User: How can a helical minibinder cover the greasy side chains on the helices of Rotaria Exportin-T while accommodating the charged and polar groups around them?

Target: MIYTSELCEKVISAVLCSFNSKTTDDEKQNALKFLDDLKENQPILCSTISFELLKQTNNQPILHHFSLNLLESIIKHKWNILKVDERNLIKKQLFFIIKSTYLNQIFMNSIHIRNSLAKCLVELIKRDCFEKVNTTLDEMINMIQEITQIQGDKVSAGKTTIRVFPTAPTITYSLRTNEW

Starting binder: EETLEELLEELEEFLERIPELIIERKEKYIEGDGELDEKEEKKFEKKLSKAIRNYFKLIEKMAEAVK

The predicted pose of the binder on its target:
Amino acid sequence: MIYTSELCEKVISAVLCSFNSKTTDDEKQNALKFLDDLKENQPILCSTISFELLKQTNNQPILHHFSLNLLESIIKHKWNILKVDERNLIKKQLFFIIKSTYLNQIFMNSIHIRNSLAKCLVELIKRDCFEKVNTTLDEMINMIQEITQIQGDKVSAGKTTIRVFPTAPTITYSLRTNEW
Amino acid sequence: EETLEELLEELEEFLERIPELIIERKEKYIEGDGELDEKEEKKFEKKLSKAIRNYFKLIEKMAEAVK
């Protein structure tokens, strides 16, 4: 099975059906079975759909929450059966979603999204940061430094009475000297 | 109600704390030859999860303060 917009719409329909009080129990069970079968049998495809739903910021909050729960489950339970390039794809997309969230101020002030992103990142670190040849720690540190630097630059821009957009050398220097 | 300077100081602390936790855990994993005490693993999970959530929360506060 390959990614298609039709498959993405089927996932959306199944998620919404599962939480709709007006659907029958049989319809809910069929929707849940479809989602579970996709997760169990096609974990990388399932993760691709989940990341696509997260990138569509105008989706209902329940879709974002469910997408992060699917991602957490895939990392937690399927990591060992994924190929190296599949693991790297999930890792890169998770870092992209975290960066997009905090640099573009998307999903800000949603404690549920914050907690879910943190859970996904913890599960990734537990499983991926300790392999013999691994760049995940460096990539995560670079992500954190990038987010911090950009937000710190915004703070430093407010330090003068004349509006100038300075680089923030003091903040940048402090962040850069924390070597790993 | 924290000042922006206080938020930056806290943020710098977390920039050191999160990698420190991961490095400590990596060292214990290597010393244990790929085996870890289940208690230590849960302790690491709790500490890392709290540190990451607090980091995200500080970024949110900082972004709000700049508006």
């Amino acid at each position: 099975m390959i990614y298609t917009s039709e498959l993405c719409e089927k996932v959306i329909s199944a998620v919404l059906c599962s939480f709709n009080s007006k659907t029958t129990d049989d319809e809910k069970q069929n929707a849940l079975k479809f989602l579970d079968d996709l997760k169990e049998n096609q974990p990388i495809l399932c993760s691709t759909i989940s990341f696509e739903l997260l990138k569509q910021t105008n989706n209902q909050p329940i879709l974002h929450h469910f997408s992060l729960n699917l991602l957490e489950s895939i990392i937690k339970h399927k990591w060992n059966i994924l190929k190296v390039d599949e693991r790297n794809l999930i890792k890169k997309q998770l870092f992209f979603i975290i960066k997009s969230t905090y640099l573009n101020q998307i999903f800000m002030n949603s404690i549920h999204i914050r907690n879910s992103l943190a859970k996904c990142l913890v599960e990734l670190i537990k499983r991926d940061c300790f392999e013999k040849v691994n760049t995940t720690l460096d990539e995560m540190i670079n992500m954190i430094q990038e987010i911090t630097q950009i937000q710190g630059d915004k703070v430093s821009a407010g330090k003068t009475t004349i509006r100038v957009f300075p680089t923030a050398p003091t903040i940048t220097y402090s962040l850069r000297t924390n070597e790993w | 109600e924290e000042t922006l300077e206080e938020l930056l100081e806290e943020l710098e602390e977390f920039l050191e704390r999160i990698p420190e936790l991961i490095i400590e855990r990596k060292e214990k994993y290597i010393e244990g030859d790929g085996e870890l005490d289940e208690k230590e693993e849960k302790k690491f999970e709790k500490k890392l999860s709290k540190a990451i959530r607090n980091y995200f929360k500080l970024i949110e506060k900082m972004a709000e303060a700049v508006k």

Reply: It has to match shape as well as chemistry. All structures and outcomes here are computed, and none is measured in a laboratory.

User: Take the starting binder as the working design. What does L8F/Y55V/A63K do?

Reply: Binder L8 touches target V155, A63 touches Q105, and Y55 hydrogen-bonds to T148 and the I144 backbone. The variant is predicted to bind far worse, with no reliable placement. Valine cannot make tyrosine's side-chain hydrogen bonds, though any of these mutations could contribute.

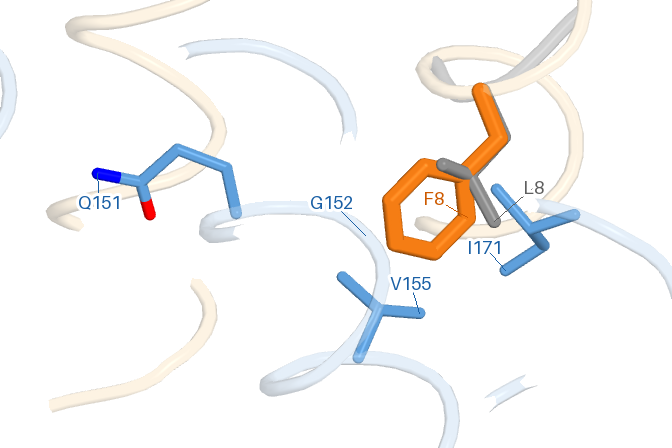
L8F overlaid on the earlier pose, with the old side chain gray, the new one orange, and target Q151, G152, V155 and I171 blue. In every panel, a dashed line is a polar contact in that particular model; the text goes by what most predictions agree on, which may be fewer bonds.

User: What about E41L/L48I?

Reply: Binder E41 forms a salt bridge with target K126, while L48 rests against V122 and I125. The modelled interaction gets weaker. L41 has no lasting partner and I48 keeps only V122, so both lost charge pairing and reduced packing may matter.

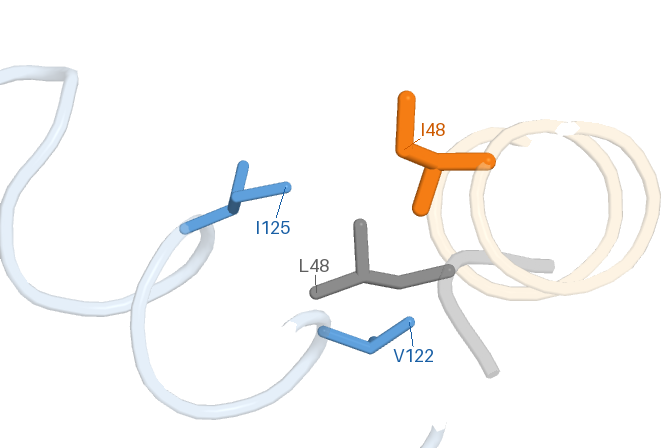
L48I beside target V122 and I125.

User: And E16D/K26F/Y29F?

Reply: Binder E16 has no stable contact, K26 grazes target C129, and Y29 leans on F130. This variant underperforms in silico. Both phenylalanines meet F130, but binder I22 loses target M140 and other contacts lapse, perhaps outweighing the added aromatic packing.

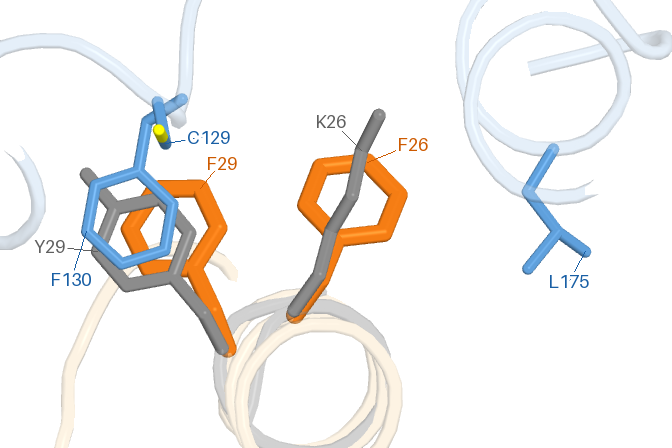
K26F/Y29F near target C129, F130 and L175, with the old binder overlaid on the new pose.

User: How does E60M/V66Q fare?

Reply: Binder E60 hydrogen-bonds to target Y102, pairs with R114 and touches M108; V66 meets K154 and V155. Predicted binding is about the same, so the working design stays. M60 keeps M108 and Q66 meets Q151 in a shifted pose, where new packing elsewhere may offset the lost polar bonds.

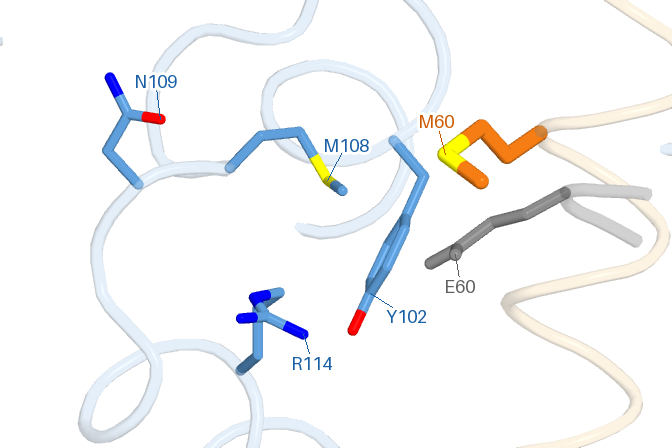
E60M among target Y102, M108, N109 and R114.

User: What happens with I22L/F56W?

Reply: Binder I22 touches target I125, L137 and M140, and F56 occupies a pocket of I98, Y102, R114, L117 and A118. The pair is computed to be strongly unfavorable. W56 adds L121 and a hydrogen bond to Y102, but L22 moves to C129 and L175. Either new shape may displace the helices.

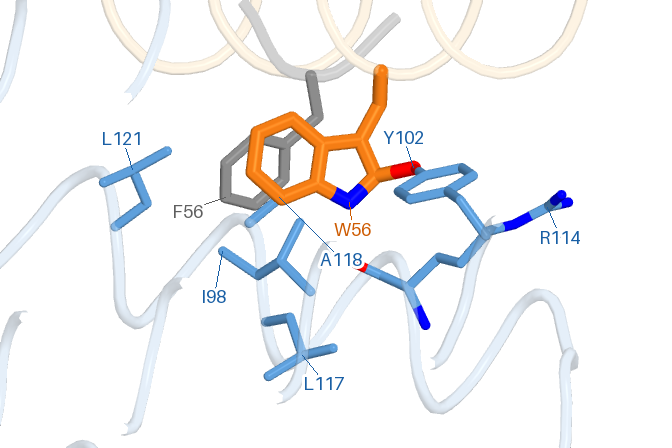
F56W among target I98, Y102, R114, L117, A118 and L121.

User: And F56Y/E60D?

Reply: Binder F56 and E60 both contact target Y102 and R114. The modelled interaction gets much weaker, and no dependable pose emerges. Burying a hydroxyl or shortening the acid's reach could be responsible.

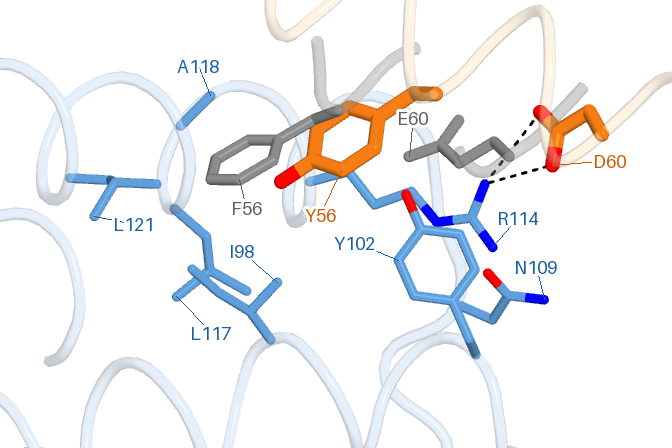
F56Y/E60D near target I98, Y102, N109 and R114.

User: What does I52D/M62A do?

Reply: Binder I52 sits against target A118 and L121, and M62 against Q151 and V155. The variant is predicted to bind far more weakly and cannot be placed with confidence. Stripping water from aspartate on a nonpolar patch is probably costly, and alanine offers less packing than methionine.

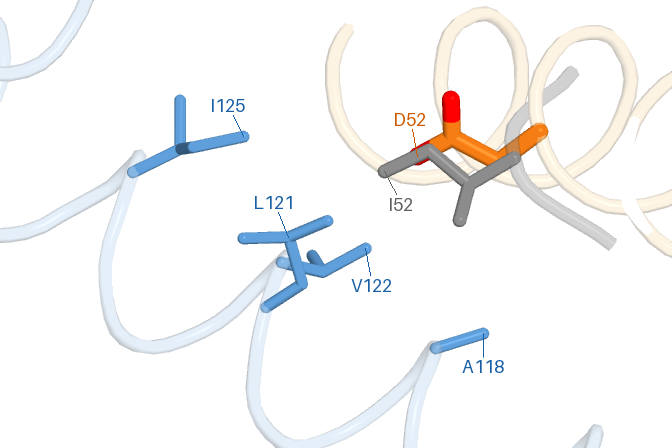
I52D overlaid on the earlier pose, near target A118, L121, V122 and I125.

User: What about E1S/E9D?

Reply: Neither binder glutamate holds a steady contact. The variant is predicted to bind better and becomes the working design. The pose shifts, bringing binder L15 onto target M140 and I52 onto V122. Neither new residue has a steady partner, so direct contacts do not explain the gain.

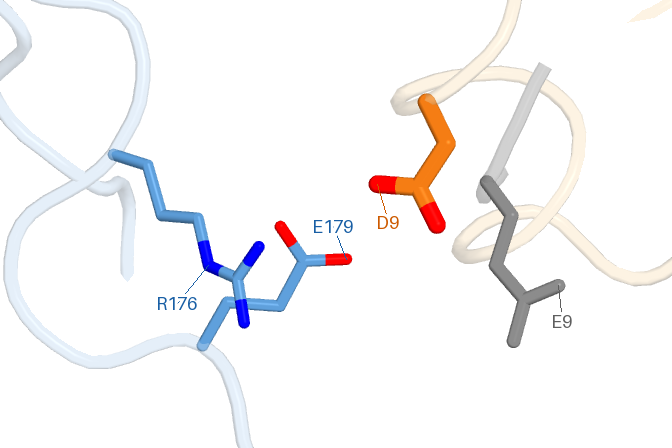
E9D with target R176 and E179.

User: From there, how does E16L/Y55E/F56L do?

Reply: Binder E16 has no regular partner, Y55 now lies on target M140 and I144, and F56 fills its pocket. This variant underperforms badly in silico, without a credible pose. Removing both rings and placing a charge by nonpolar residues is a plausible cause.

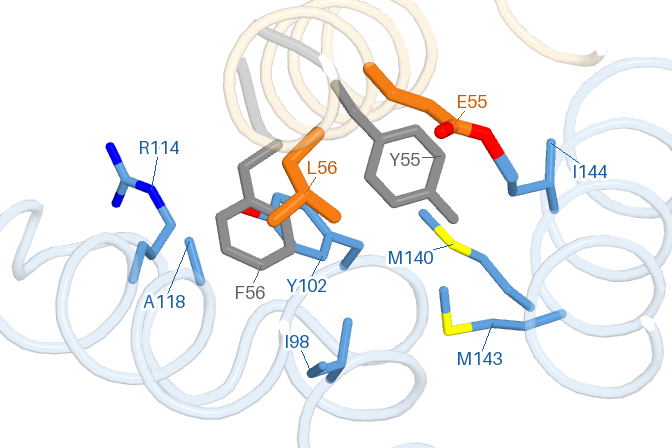
Y55E/F56L near target I98, Y102, M140 and I144.

User: And E5L/F56Y/V66A?

Reply: Binder E5 lacks a stable contact, F56 touches target I98, Y102, L117, A118 and L121, and V66 meets I150 and K154. The set is computed to be very unfavorable. In a shifted pose, Y56 keeps only I98 and A118, L5 brushes R163, and A66 meets T148. Both variants containing F56Y suggest the pocket dislikes a hydroxyl, though neither isolates it.

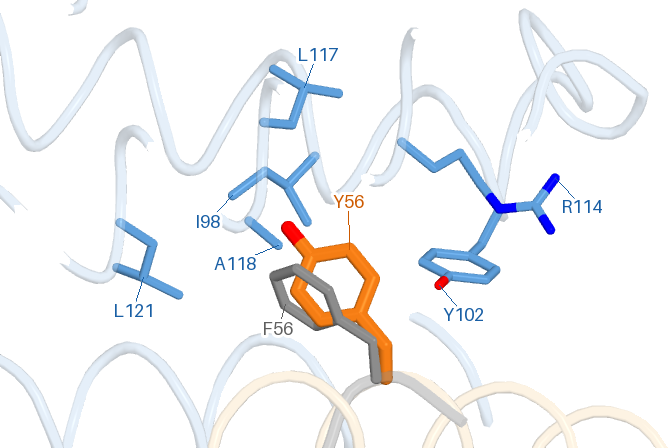
F56Y among target I98, Y102, R114, L117, A118 and L121.

User: What comes of L15K/L48Q?

Reply: Binder L15 covers target M140, I141 and I144, while L48 covers V122 and I125. The variant is predicted to bind much worse. K15 retains only I141, and Q48 just skims V122 and K126. These greasy patches probably compensate polar side chains poorly for lost water.

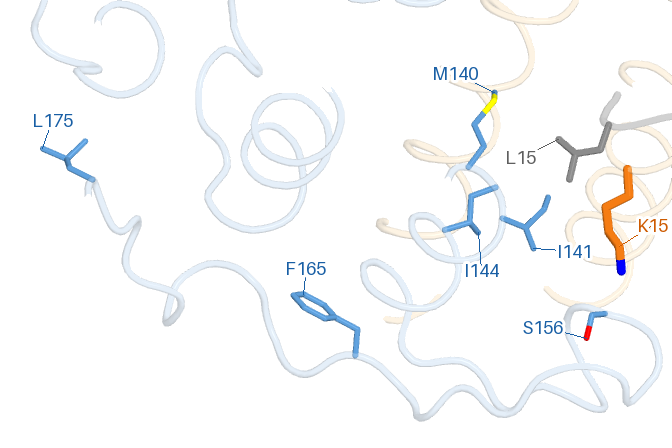
L15K near target M140, I141 and I144.

User: How about E12F/K67R?

Reply: Binder E12 grazes target F165, and K67 hydrogen-bonds to Q105. The modelled interaction is essentially unchanged, and neither mutation is kept. F12 settles against F165 while R67 loses the hydrogen bond, so the effects may cancel.

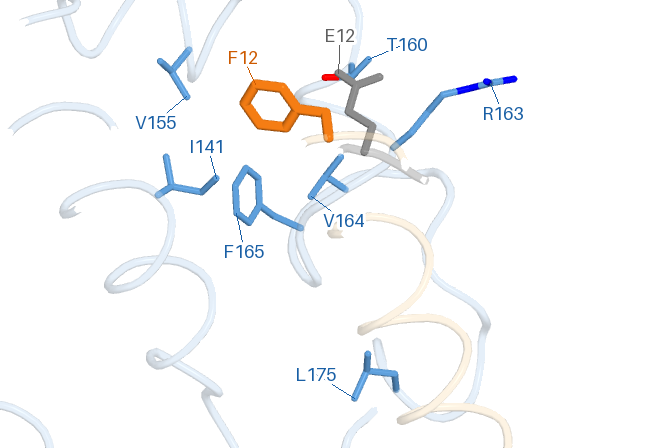
E12F near target R163, V164 and F165.

User: What does L11A/S49L/A63K do?

Reply: Binder L11 touches target I144, S49 scarcely reaches V122, and A63 meets L103. The variant is predicted to bind more tightly and becomes the working design. L49 lies across A118, K119 and V122, K63 meets Q151, and A11 brushes T148 and F165. The pose shifts, seating binder L8 against target V155 and R163. Leucine's larger nonpolar surface and the room left by alanine may both help, but their contributions cannot be separated from lysine's.

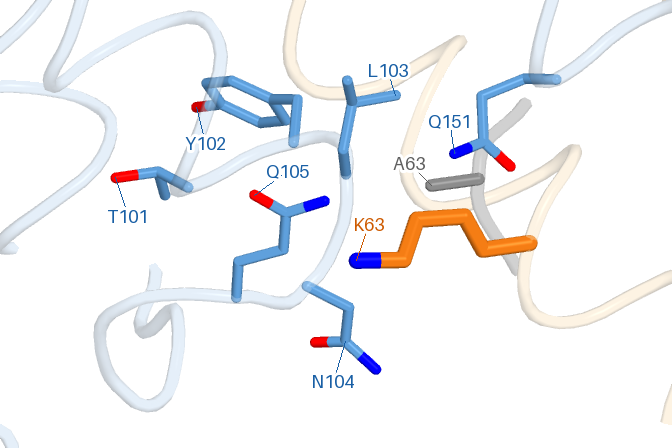
A63K near target Y102, L103, Q105 and Q151.

User: And L8S/K63H on that design?

Reply: Binder L8 contacts target V155, R163 and F165, and K63 contacts Q151. The modelled interaction weakens. S8 only grazes I144 and T148, while H63 hydrogen-bonds to the L103 backbone. Binder D9 and E12 lose their salt bridges to target R163, suggesting that the replaced residues help hold the first helix in position.

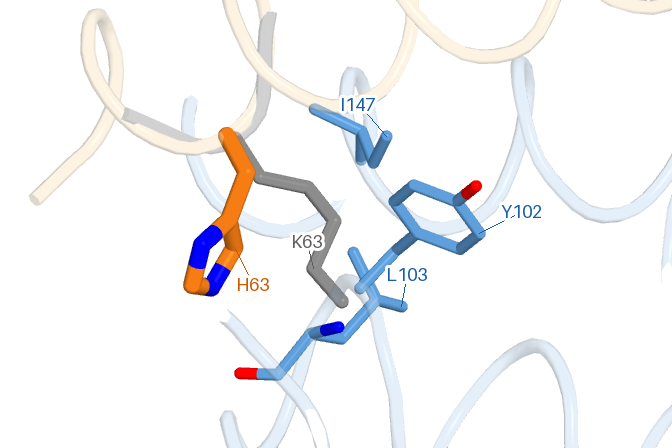
K63H near target Y102, L103 and I147, with the old binder overlaid on the new pose.

User: What about E12K/L49I/E60D?

Reply: Binder E12 pairs with target R163 and touches F165 and P166; L49 spans A118, K119 and V122; E60 meets Y102, N109 and R114. The variant is predicted to bind worse. K12 puts positive charge near R163, I49 loses K119, and D60 keeps only Y102. Repulsion and shorter reach could each contribute.

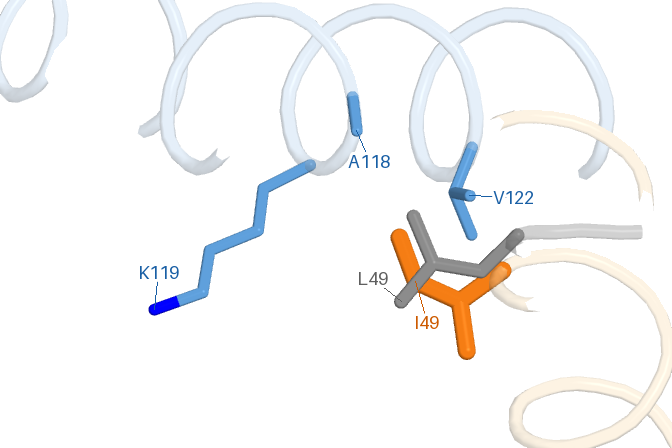
L49I beside target A118, K119 and V122.

User: Which design is best overall?

Reply: The one carrying E1S/E9D/L11A/S49L/A63K, which has a confidently modelled interface and is predicted to bind far better than the start: SETLEELLDEAEEFLERIPELIIERKEKYIEGDGELDEKEEKKFEKKLLKAIRNYFKLIEKMKEAVK

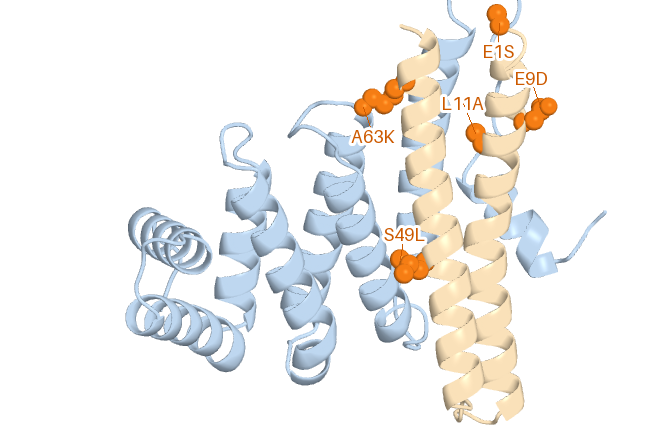
The final complex, with the target pale blue, the binder pale orange, and side chains that differ from the start as orange spheres.

User: So what does this target want from a binder?

Reply: The predictions favor a closely fitted nonpolar face across two helices. On the first, binder L8 covers target V155, L15 covers I144, and I22 covers I125 and L137. On the second, aliphatic binder residues L48, L49 and I52 cover the target surface from A118 to I125. Binder F56 supplies a plain aromatic ring between target I98 and A118, and Y55 combines packing on I144 with a hydrogen bond to T148.

Around that face, they favor acids at binder positions 9 and 12 for target R163, and at 45 for K119 and K126. They argue against polar or charged replacements in the greasy patches, resizing or hydroxylating binder F56, and positive charge beside target R163. Because every variant combines mutations, these individual preferences remain inferences.